# Editing an antibody Fv against a chalcone isomerase family protein

The starting design was an antibody Fv modeled against a chalcone isomerase family protein from Comamonadaceae. All structures and binding effects here were computed, and confirming them would take experiments.

Target sequence: MAGEGVLRFLGFEIYRARLWVQPGFDADNYTAQPLALELTYQRNFTAEAIAKRSIEEMRRVGSFTPQQATGWQQALQAALPDVKPGDRLLGLYQPGAGAVFKMGGRVVGEVPDAEFSRLFFGIWLSPQTSEPGLRQALIAMTRPAGQP

Starting design: VH: EVKLHQSGAELVNPGASVKISCKAPGYFFTANYMEWVKQRPGHGLEWIGEIDPRYGEANYNEKFKDKATFTADTSSNTAYMQLSSLTSDDSAVYYCAKARLRYWGQGTTVTVSS VL: DIELTQSPSSMYASLGERVTITCKASQDIIGLMNWFQQKPGKSPKTLIYHADILKDGVPSRFSGSGSGQDYSLIISSLEFEDMGIYYCLQNSILPLTFGGGTKLELK

Predicted starting complex, target first:
């Protein structure tokens, strides 16, 4: 377990996020190691809205073609449920394989694309994230004492 | 269902090299890593390593880093493993697999003559 | 390297019996466990990935469970076609490593 933070917009909680990693996790090289990210939503969102916003945020993390964007948005939308307040969505990242999504301990979807997955989890974990305060909260327990 | 097709059986001399191919569907070839696995009778399964076909970057099991070399050709959707300086210990069935061993090829038997 | 201790190494079981095969990792692998079946002369066939996800086309009598270091493959009611060797694999930390296998034979 590496940390927990809250995403807010205009003072409203959107979700709480929790990151789980193995001992020795290097946040500066997050794409080389497996991880789990759990979002506890505080608002209603459709799978379509989540997927669209996710692709927009992935543009901050890295470059990809319009064809990749369209295909990844469709795949993510198909892999995600609509969410309501209290819903807990768990995203599992495996280097070299892709992302698996669970809710209530049950798989709800999967995007088996390694490049998509590196960019997708970069939304929260990349130094390029739109939410650096959230990133710092998520990785707070991964840094050794006395390290930058 | 993803289908991985490997090259045929090889009978080779000690000290030689062999190159095994593995072809995947184009939509799947670059999406995730290609893995390589060795199976000898009575010795179970051993992971040799993996390659990211998109970038050509590989991770080798330290045990095999001086034995195996991986390449990938995105134009033909084919990955290759070359085994060098063959000995009788290299006689085995070799598998390719995709996405951290979720999908397996049919296997390629390599026999090093004694 | 992560060692996987797979138990038992072999077993006999009757048709309709519930079969449990265990795999213990030397450290936490965060649910990144795959299970494979291999029949004589065939390539391995993936049954379970991510500890508990049944691969498409695999009969529902197969299931997986576990977390941390301890994982299990369960066959709820053994059938004739379930004979073979079963392997676990951890795919969280490189190098990827396999269990020693469990040979399952019908009585």
């Amino acid at each position: 377990m590496a940390g927990e933070g809250v995403l807010r917009f205009l003072g409203f909680e959107i979700y709480r996020a929790r990151l789980w990693v193995q001992p020795g996790f290097d946040a500066d090289n997050y794409t080389a190691q497996p991880l789990a990210l759990e979002l506890t939503y505080q608002r209603n969102f459709t799978a379509e809205a989540i997927a669209k916003r996710s692709i927009e945020e992935m543009r901050r993390v890295g470059s990809f073609t319009p064809q990749q964007a369209t295909g990844w948005q469709q795949a993510l939308q198909a892999a995600l449920p609509d969410v309501k307040p209290g819903d807990r969505l768990l995203g599992l990242y495996q280097p070299g394989a892709g992302a698996v999504f669970k809710m209530g301990g049950r798989v709800v979807g999967e995007v088996p694309d390694a490049e998509f997955s590196r960019l997708f989890f970069g939304i929260w974990l990349s130094p390029q994230t739109s939410e650096p305060g959230l990133r710092q909260a998520l990785i707070a327990m991964t840094r050794p004492a006395g390290q930058p | 269902e993803v289908k991985l097709h490997q090259s045929g059986a090889e009978l080779v001399n000690p000290g030689a090299s062999v190159k095994i191919s593995c072809k995947a569907p184009g939509y799947f070839f670059t999406a995730n890593y290609m893995e390589w696995v060795k199976q000898r009778p009575g010795h179970g399964l051993e992971w040799i390593g993996e390659i990211d076909p998109r970038y050509g970057e590989a991770n080798y099991n330290e045990k095999f880093k001086d034995k195996a070399t991986f390449t990938a050709d995105t134009s033909s959707n084919t990955a290759y493993m070359q085994l060098s300086s063959l000995t009788s210990d290299d006689s085995a069935v070799y598998y390719c697999a995709k996405a951290r061993l979720r999908y397996w090829g049919q296997g390629t038997t390599v026999t090093v003559s004694s | 390297d992560i060692e996987l201790t797979q138990s038992p190494s072999s077993m006999y079981a009757s048709l309709g019996e519930r079969v449990t095969i265990t795999c213990k990792a030397s450290q936490d692998i965060i649910g990144l466990m795959n299970w494979f079946q291999q029949k004589p002369g065939k390539s391995p066939k993936t049954l379970i990935y991510h500890a508990d996800i049944l691969k498409d086309g695999v009969p529902s009598r197969f299931s997986g469970s576990g977390s941390g270091q301890d994982y299990s493959l369960i066959i709820s009611s053994l059938e004739f076609e379930d004979m073979g060797i079963y392997y676990c694999l951890q795919n969280s930390i490189l190098p990827l490593t396999f269990g020693g296998g469990t040979k399952l034979e019908l009585k």

Residues are numbered sequentially along each chain, not by an antibody scheme. The heavy chain sat against the target's Q94 to A97 stretch and the helix bearing A114, E115 and R118. Heavy-chain D52, R54 and R102 formed salt bridges with target R118, E115 and E110, respectively. The light chain covered the target's loop residues Q22 and P34 and a strand surface including Q94, V100, K102, V107 and E110. This design was the first lead, and each step edited whichever lead was current.

Step 1. Heavy-chain D52->Q removed the charge from a CDR-H2 aspartate paired with target R118. The predicted call was that binding went sharply down. The variant could not be placed reliably on the target. Glutamine can hydrogen-bond but cannot form a salt bridge, so the lost charge pairing was the likely cause.

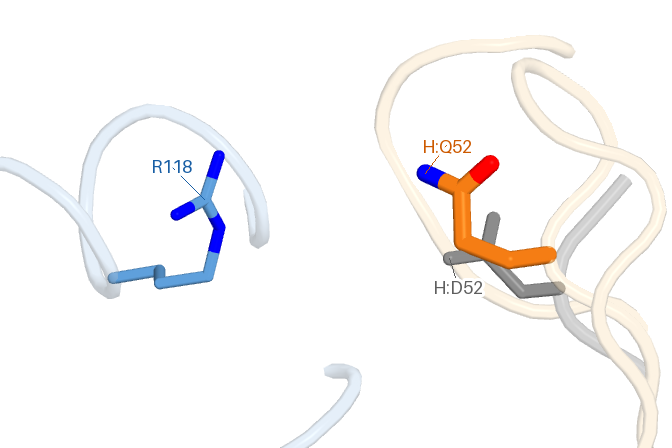
Heavy-chain D52->Q beside target R118, with the old side chain gray, the new one orange and target residues blue. Only one of the repeated predictions is pictured each time, with dashes for its possible hydrogen bonds; the description keeps to bonds found in a majority of the models.

Step 2. Heavy-chain Y33->G and Y55->Q were made together. The first tyrosine had packed against target G96 and shared a backbone hydrogen bond with it, while the second had hydrogen-bonded to target E115. For the modeled complex, this was a strongly affinity-reducing change. No dependable pose emerged. Removing two aromatic rings probably cost contact surface, though neither edit could be blamed alone.

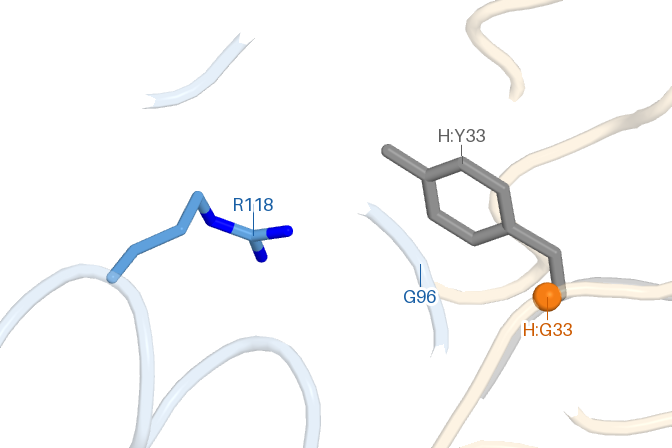
Heavy-chain Y33->G with target G96 and R118.

Step 3. Light-chain L32->I and D52->G changed a leucine resting on target P34 and an aspartate paired with target K102. The modeled complex suggested much looser binding than the current lead's. The isoleucine touched target P34 and Q94, but the glycine made no lasting contact, and light-chain Y49 and H50 lost their packing on target E110 and V100. The missing salt bridge was a plausible cause, although this step did not separate the edits.

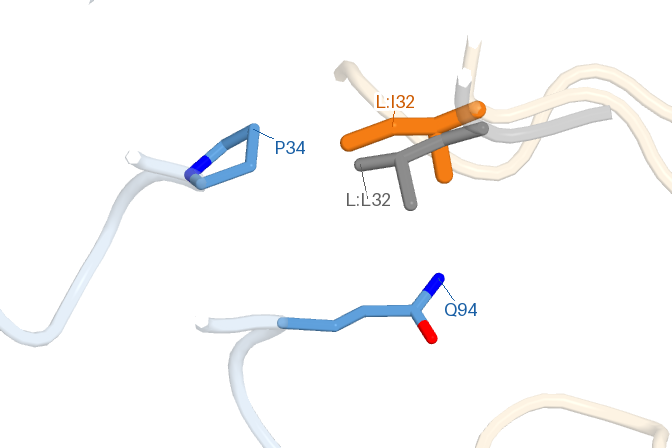
Light-chain L32->I with target P34 and Q94.

Step 4. Heavy-chain N32->E came with light-chain S92->Y. The asparagine had grazed target G96, A97, P112 and A114, and the serine had hydrogen-bonded to target Q22. I'd call the pair a loser for predicted binding, by a wide margin. The variant found no convincing placement. Both side chains grew and one gained a charge, so either might have been hard to accommodate.

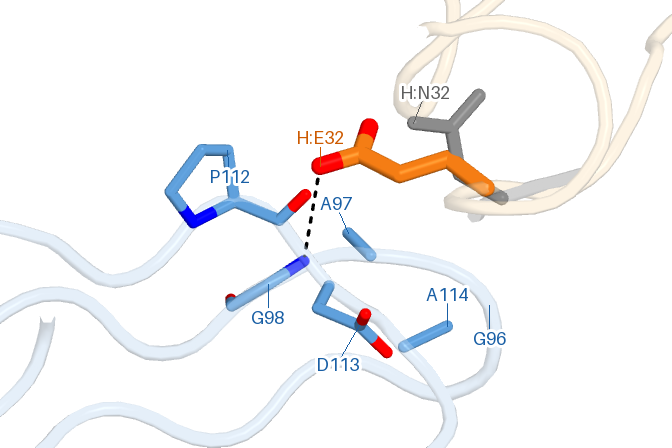
Heavy-chain N32->E among target G96, A97, P112 and A114.

Step 5. Light-chain Y49->E replaced a framework tyrosine that lay against target E110 and hydrogen-bonded to it. The computed call had binding steeply down. There was no trustworthy pose to inspect, but a glutamate here would probably have repelled target E110, turning a favorable contact into a meeting of like charges.

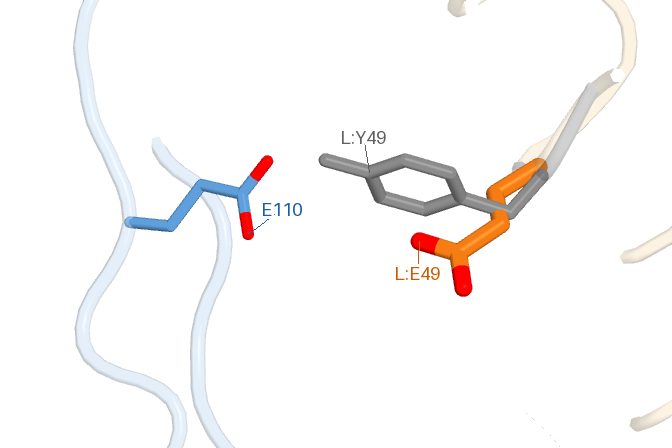
Light-chain Y49->E with target E110.

Step 6. Heavy-chain Y33->N, on its own, changed the tyrosine lying against target G96. In the computed complex, this edit greatly reduced affinity. The asparagine kept both the backbone hydrogen bond and the packing with target G96, and heavy-chain N32 gained contact with target A97. These contacts did not explain the drop, though the ring's bulk may have mattered.

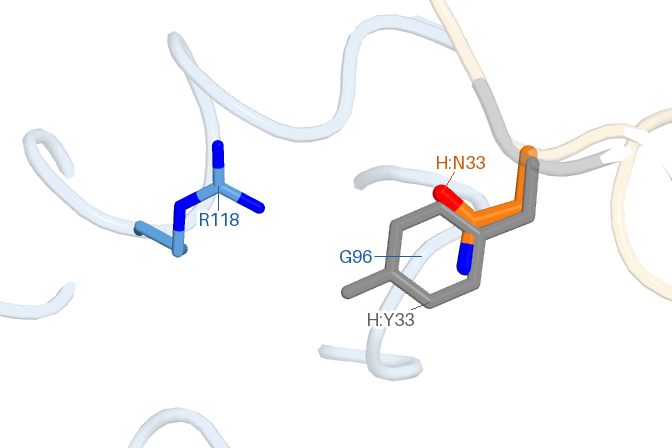
Heavy-chain Y33->N with target G96 and R118.

Step 7. Heavy-chain Y55->F was paired with light-chain I30->E. The tyrosine had hydrogen-bonded to target E115, and the isoleucine had nestled against target Q22 and P34. Modeling suggested a far weaker hold than the current lead's. The binding arrangement was left uncertain. Phenylalanine lacks the bonding hydroxyl, and glutamate put a charge where a nonpolar side chain had packed, so either could have done the damage.

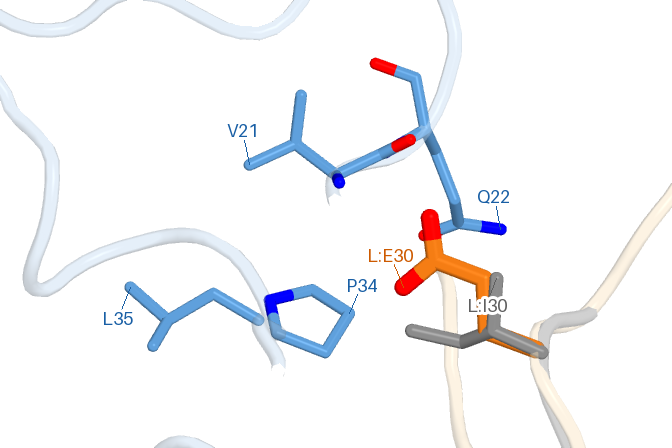
Light-chain I30->E, laid onto the earlier design's pose, with target V21, Q22, P34 and L35.

Step 8. Light-chain D52->L exchanged the aspartate bridging to target K102 for a nonpolar residue of similar shape. I'd call it a heavy loser for predicted binding. No reliable pose was found. Leucine offers a lysine no countercharge, which supported the suspicion from step 3 that this salt bridge mattered.

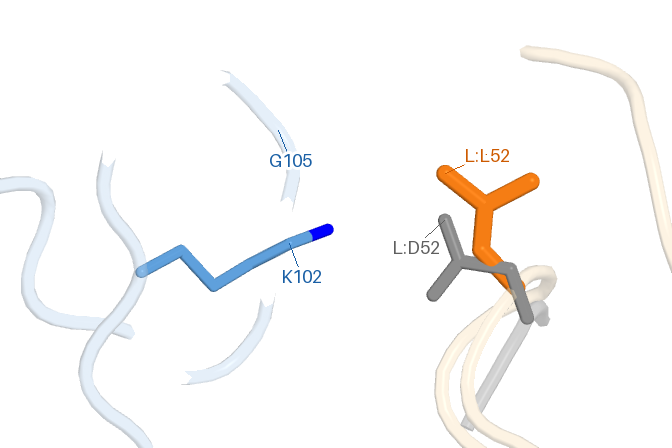
Light-chain D52->L with target K102 and G105.

Step 9. Light-chain I30->H replaced the isoleucine packed against target Q22 and P34. The prediction put binding far down. The model could not settle on a placement. Histidine is flatter and more polar than isoleucine, so this result, read with step 7, suggested that the patch preferred an aliphatic side chain.

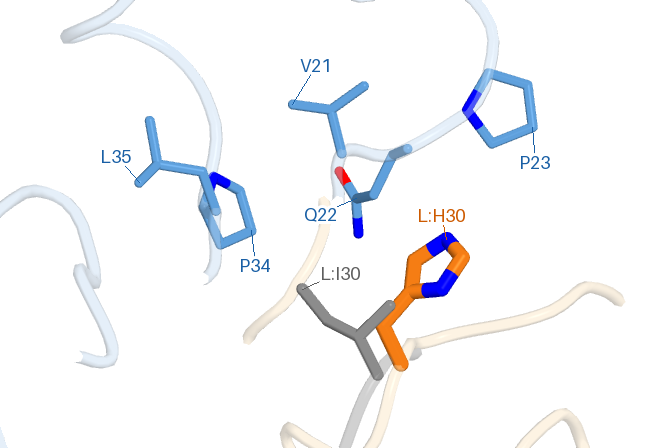
Light-chain I30->H with target V21, Q22, P23, P34 and L35.

Step 10. Light-chain S92->G removed a CDR-L3 serine that hydrogen-bonded to target Q22. For the modeled complex, this was an affinity-enhancing change, and the variant became the current lead. The glycine only brushed target P34. Heavy-chain N32 gained packing on target A97 and light-chain I53 on target K102, while light-chain Y49 lost its packing on target E110. Glycine's small size or backbone freedom may have let the Fv seat better, outweighing the lost bond.

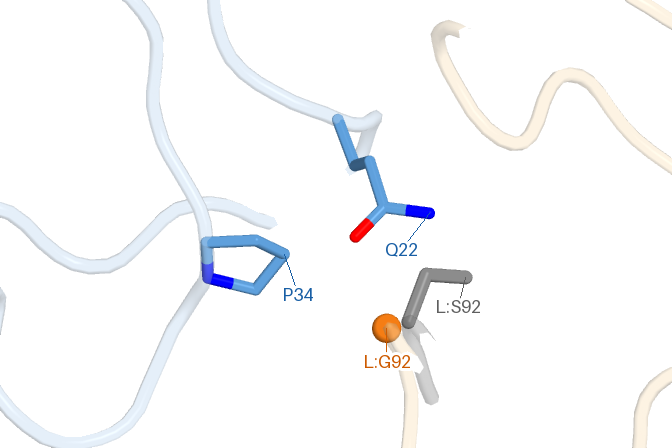
Light-chain S92->G with target Q22 and P34.

Step 11. Heavy-chain Y33->N was tried on the new lead, where the tyrosine touched target G96 and also hydrogen-bonded to target R118. The modeled complex suggested that the edit loosened binding. Asparagine kept the contacts with target G96 but not the bond to R118, and light-chain H50 came away from target L92. The shorter side chain probably lacked the tyrosine's reach and bulk.

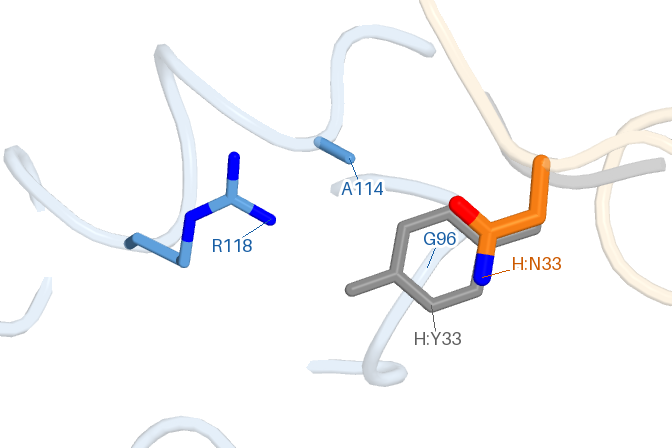
Heavy-chain Y33->N with target G96, A114 and R118.

Step 12. Heavy-chain Y33->W put a larger ring in place of the same tyrosine, which contacted target G96 and R118. I'd call it roughly neutral for predicted binding, and the current lead stayed. Tryptophan held on to target G96 and added packing on P95. However, heavy-chain D52 and R54 lost their salt bridges, and heavy-chain N32 lost its packing on target A97. Gains and losses may have canceled, and an aromatic ring appeared to suit this position better than asparagine.

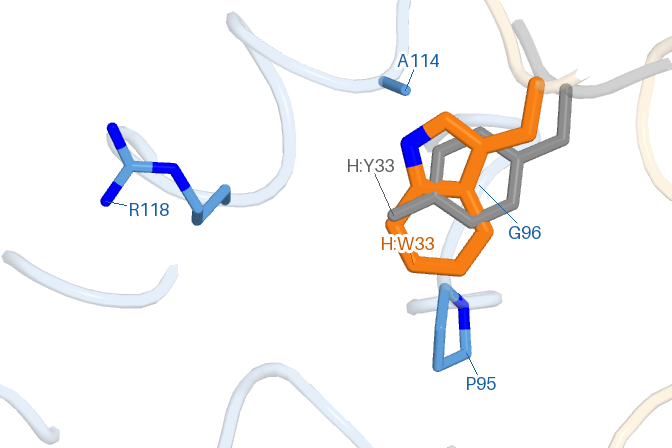
Heavy-chain Y33->W with target P95, G96, A114 and R118.

Step 13. Light-chain L32->I and I93->R changed residues resting on target P34 and Q22, respectively. The computed call was that binding went up, and both edits were carried forward. The new isoleucine reached target Q94 as well as P34. The arginine stayed against target Q22 and hydrogen-bonded to target Q33 and the P23 backbone, while heavy-chain Y33 gained packing on target A114. Arginine's long stem and polar tip plausibly suited this loop, but the credit belonged to the pair.

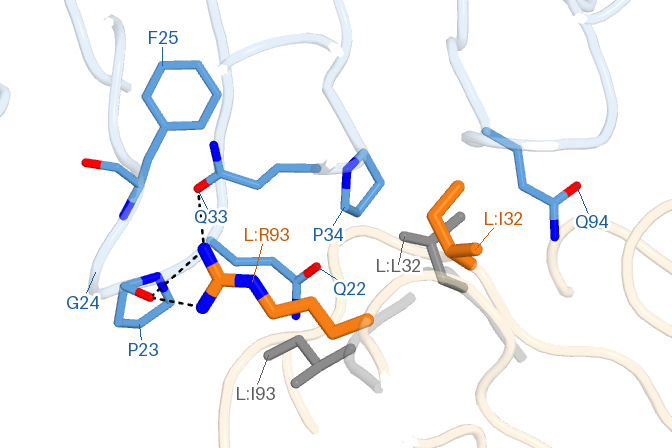
Light-chain I93->R and L32->I with target Q22, P23, Q33, P34 and Q94.

Step 14. Light-chain G31->S and N91->S altered a glycine with no persistent target contact and an asparagine that hydrogen-bonded to target Q94 through backbone and side chain. In the modeled complex, the pair was strongly affinity-reducing. Light-chain S31 made no lasting contact, and S91 kept the bonds. Heavy-chain A99 gained packing on target A97, but heavy-chain N32 and Y33 and light-chain H50 lost theirs on target A97, A114 and Q94, respectively. The edited sites did not explain the loss; a shift in seating might have.

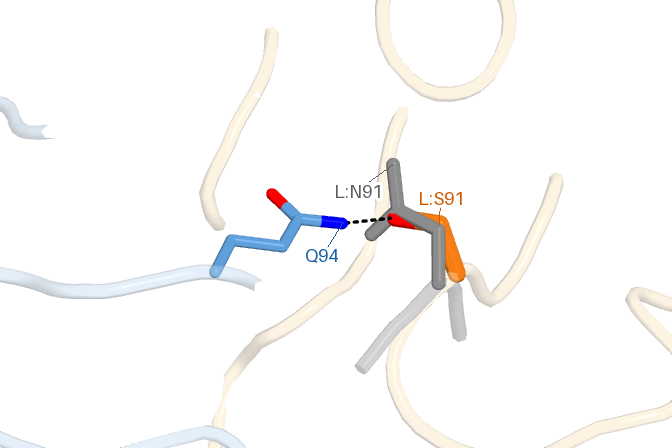
Light-chain N91->S with target Q94.

Step 15. Heavy-chain N32->L accompanied light-chain N91->S, replacing asparagines that packed against target A97 and hydrogen-bonded to target Q94, respectively. The modeling pointed to much looser binding than the current lead's. No credible pose resulted. Light-chain N91->S was a suspect because it also appeared in step 14, but it was never tried alone, and the leucine might equally have fitted poorly.

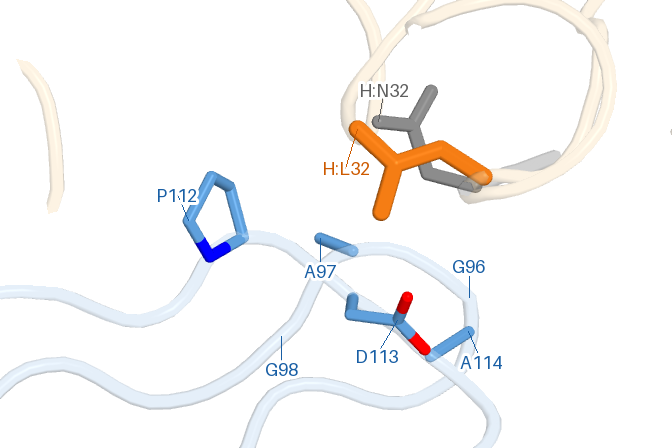
Heavy-chain N32->L, laid onto the earlier design's pose, with target G96, A97, P112 and A114.

Step 16. Light-chain G92->S restored the original serine where glycine lightly touched target P34 and P95. I'd call it a big loser for predicted binding. The hydrogen bond to target Q22 returned, but light-chain I30 lost its packing on target V21 and L35, as did heavy-chain Y33 on target A114. As step 10 had suggested, the serine seemed to make its bond at the expense of fit elsewhere.

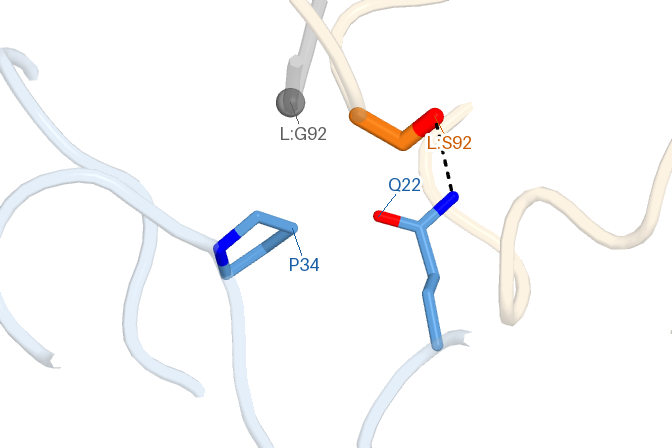
Light-chain G92->S with target Q22 and P34.

Step 17. Light-chain I32->V trimmed a carbon from the side chain lying against target P34 and Q94. The predicted call had binding up, and the variant became the current lead. Valine kept those contacts. Heavy-chain A99 gained packing on target A97 and light-chain D28 on target P23, while heavy-chain Y33 and light-chain H50 lost theirs on target A114 and Q94. The smaller residue may have eased the fit, although this exchange of contacts gave no clear explanation.

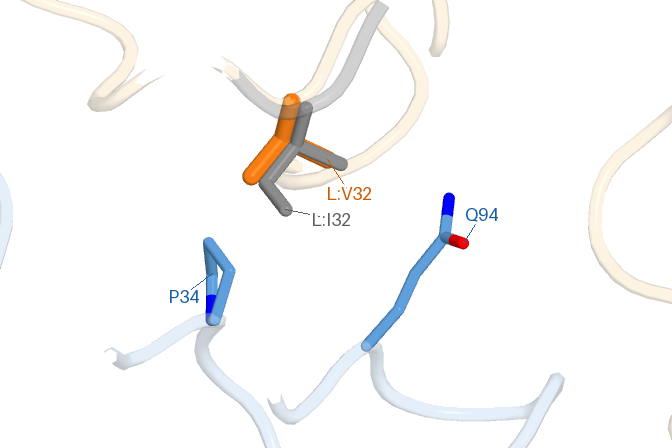
Light-chain I32->V with target P34 and Q94.

The best design overall came from step 17. Relative to the start, it carried light-chain L32->V, S92->G and I93->R, with the heavy chain unchanged. It was predicted to bind far better than the starting design, through a confidently modeled interface.

Final design: VH: EVKLHQSGAELVNPGASVKISCKAPGYFFTANYMEWVKQRPGHGLEWIGEIDPRYGEANYNEKFKDKATFTADTSSNTAYMQLSSLTSDDSAVYYCAKARLRYWGQGTTVTVSS VL: DIELTQSPSSMYASLGERVTITCKASQDIIGVMNWFQQKPGKSPKTLIYHADILKDGVPSRFSGSGSGQDYSLIISSLEFEDMGIYYCLQNGRLPLTFGGGTKLELK

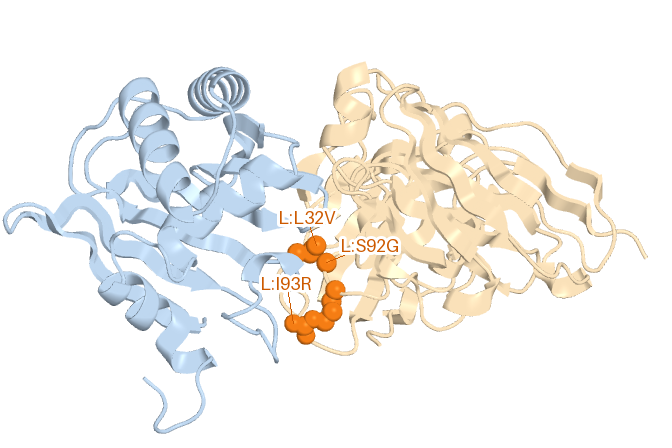
The whole final complex, with the target pale blue, the binder pale orange and side chains that differ from the start as orange spheres.

Taken together, the predictions favored a binder that matched the target's charges: aspartate at heavy-chain 52 for target R118, and at light-chain 52 for target K102. Target E110 was met by light-chain Y49 and by heavy-chain R102, which was never edited. Around target Q94 to A97, the predictions favored a large aromatic at heavy-chain 33. Heavy-chain N32, Y55 and R100 and light-chain N91 also carried the final interface, though none was tested alone.

Around target Q22 and P34, where all the retained edits lay, the predictions favored aliphatic isoleucine at light-chain 30, compact valine at 32 and glycine at 92, with arginine at 93 supported only as part of a pair. They argued against removing either aspartate's charge, placing an acid opposite target E110, making light-chain 30 polar, shrinking heavy-chain 33, or adding a side chain at light-chain 92, even one that made a hydrogen bond.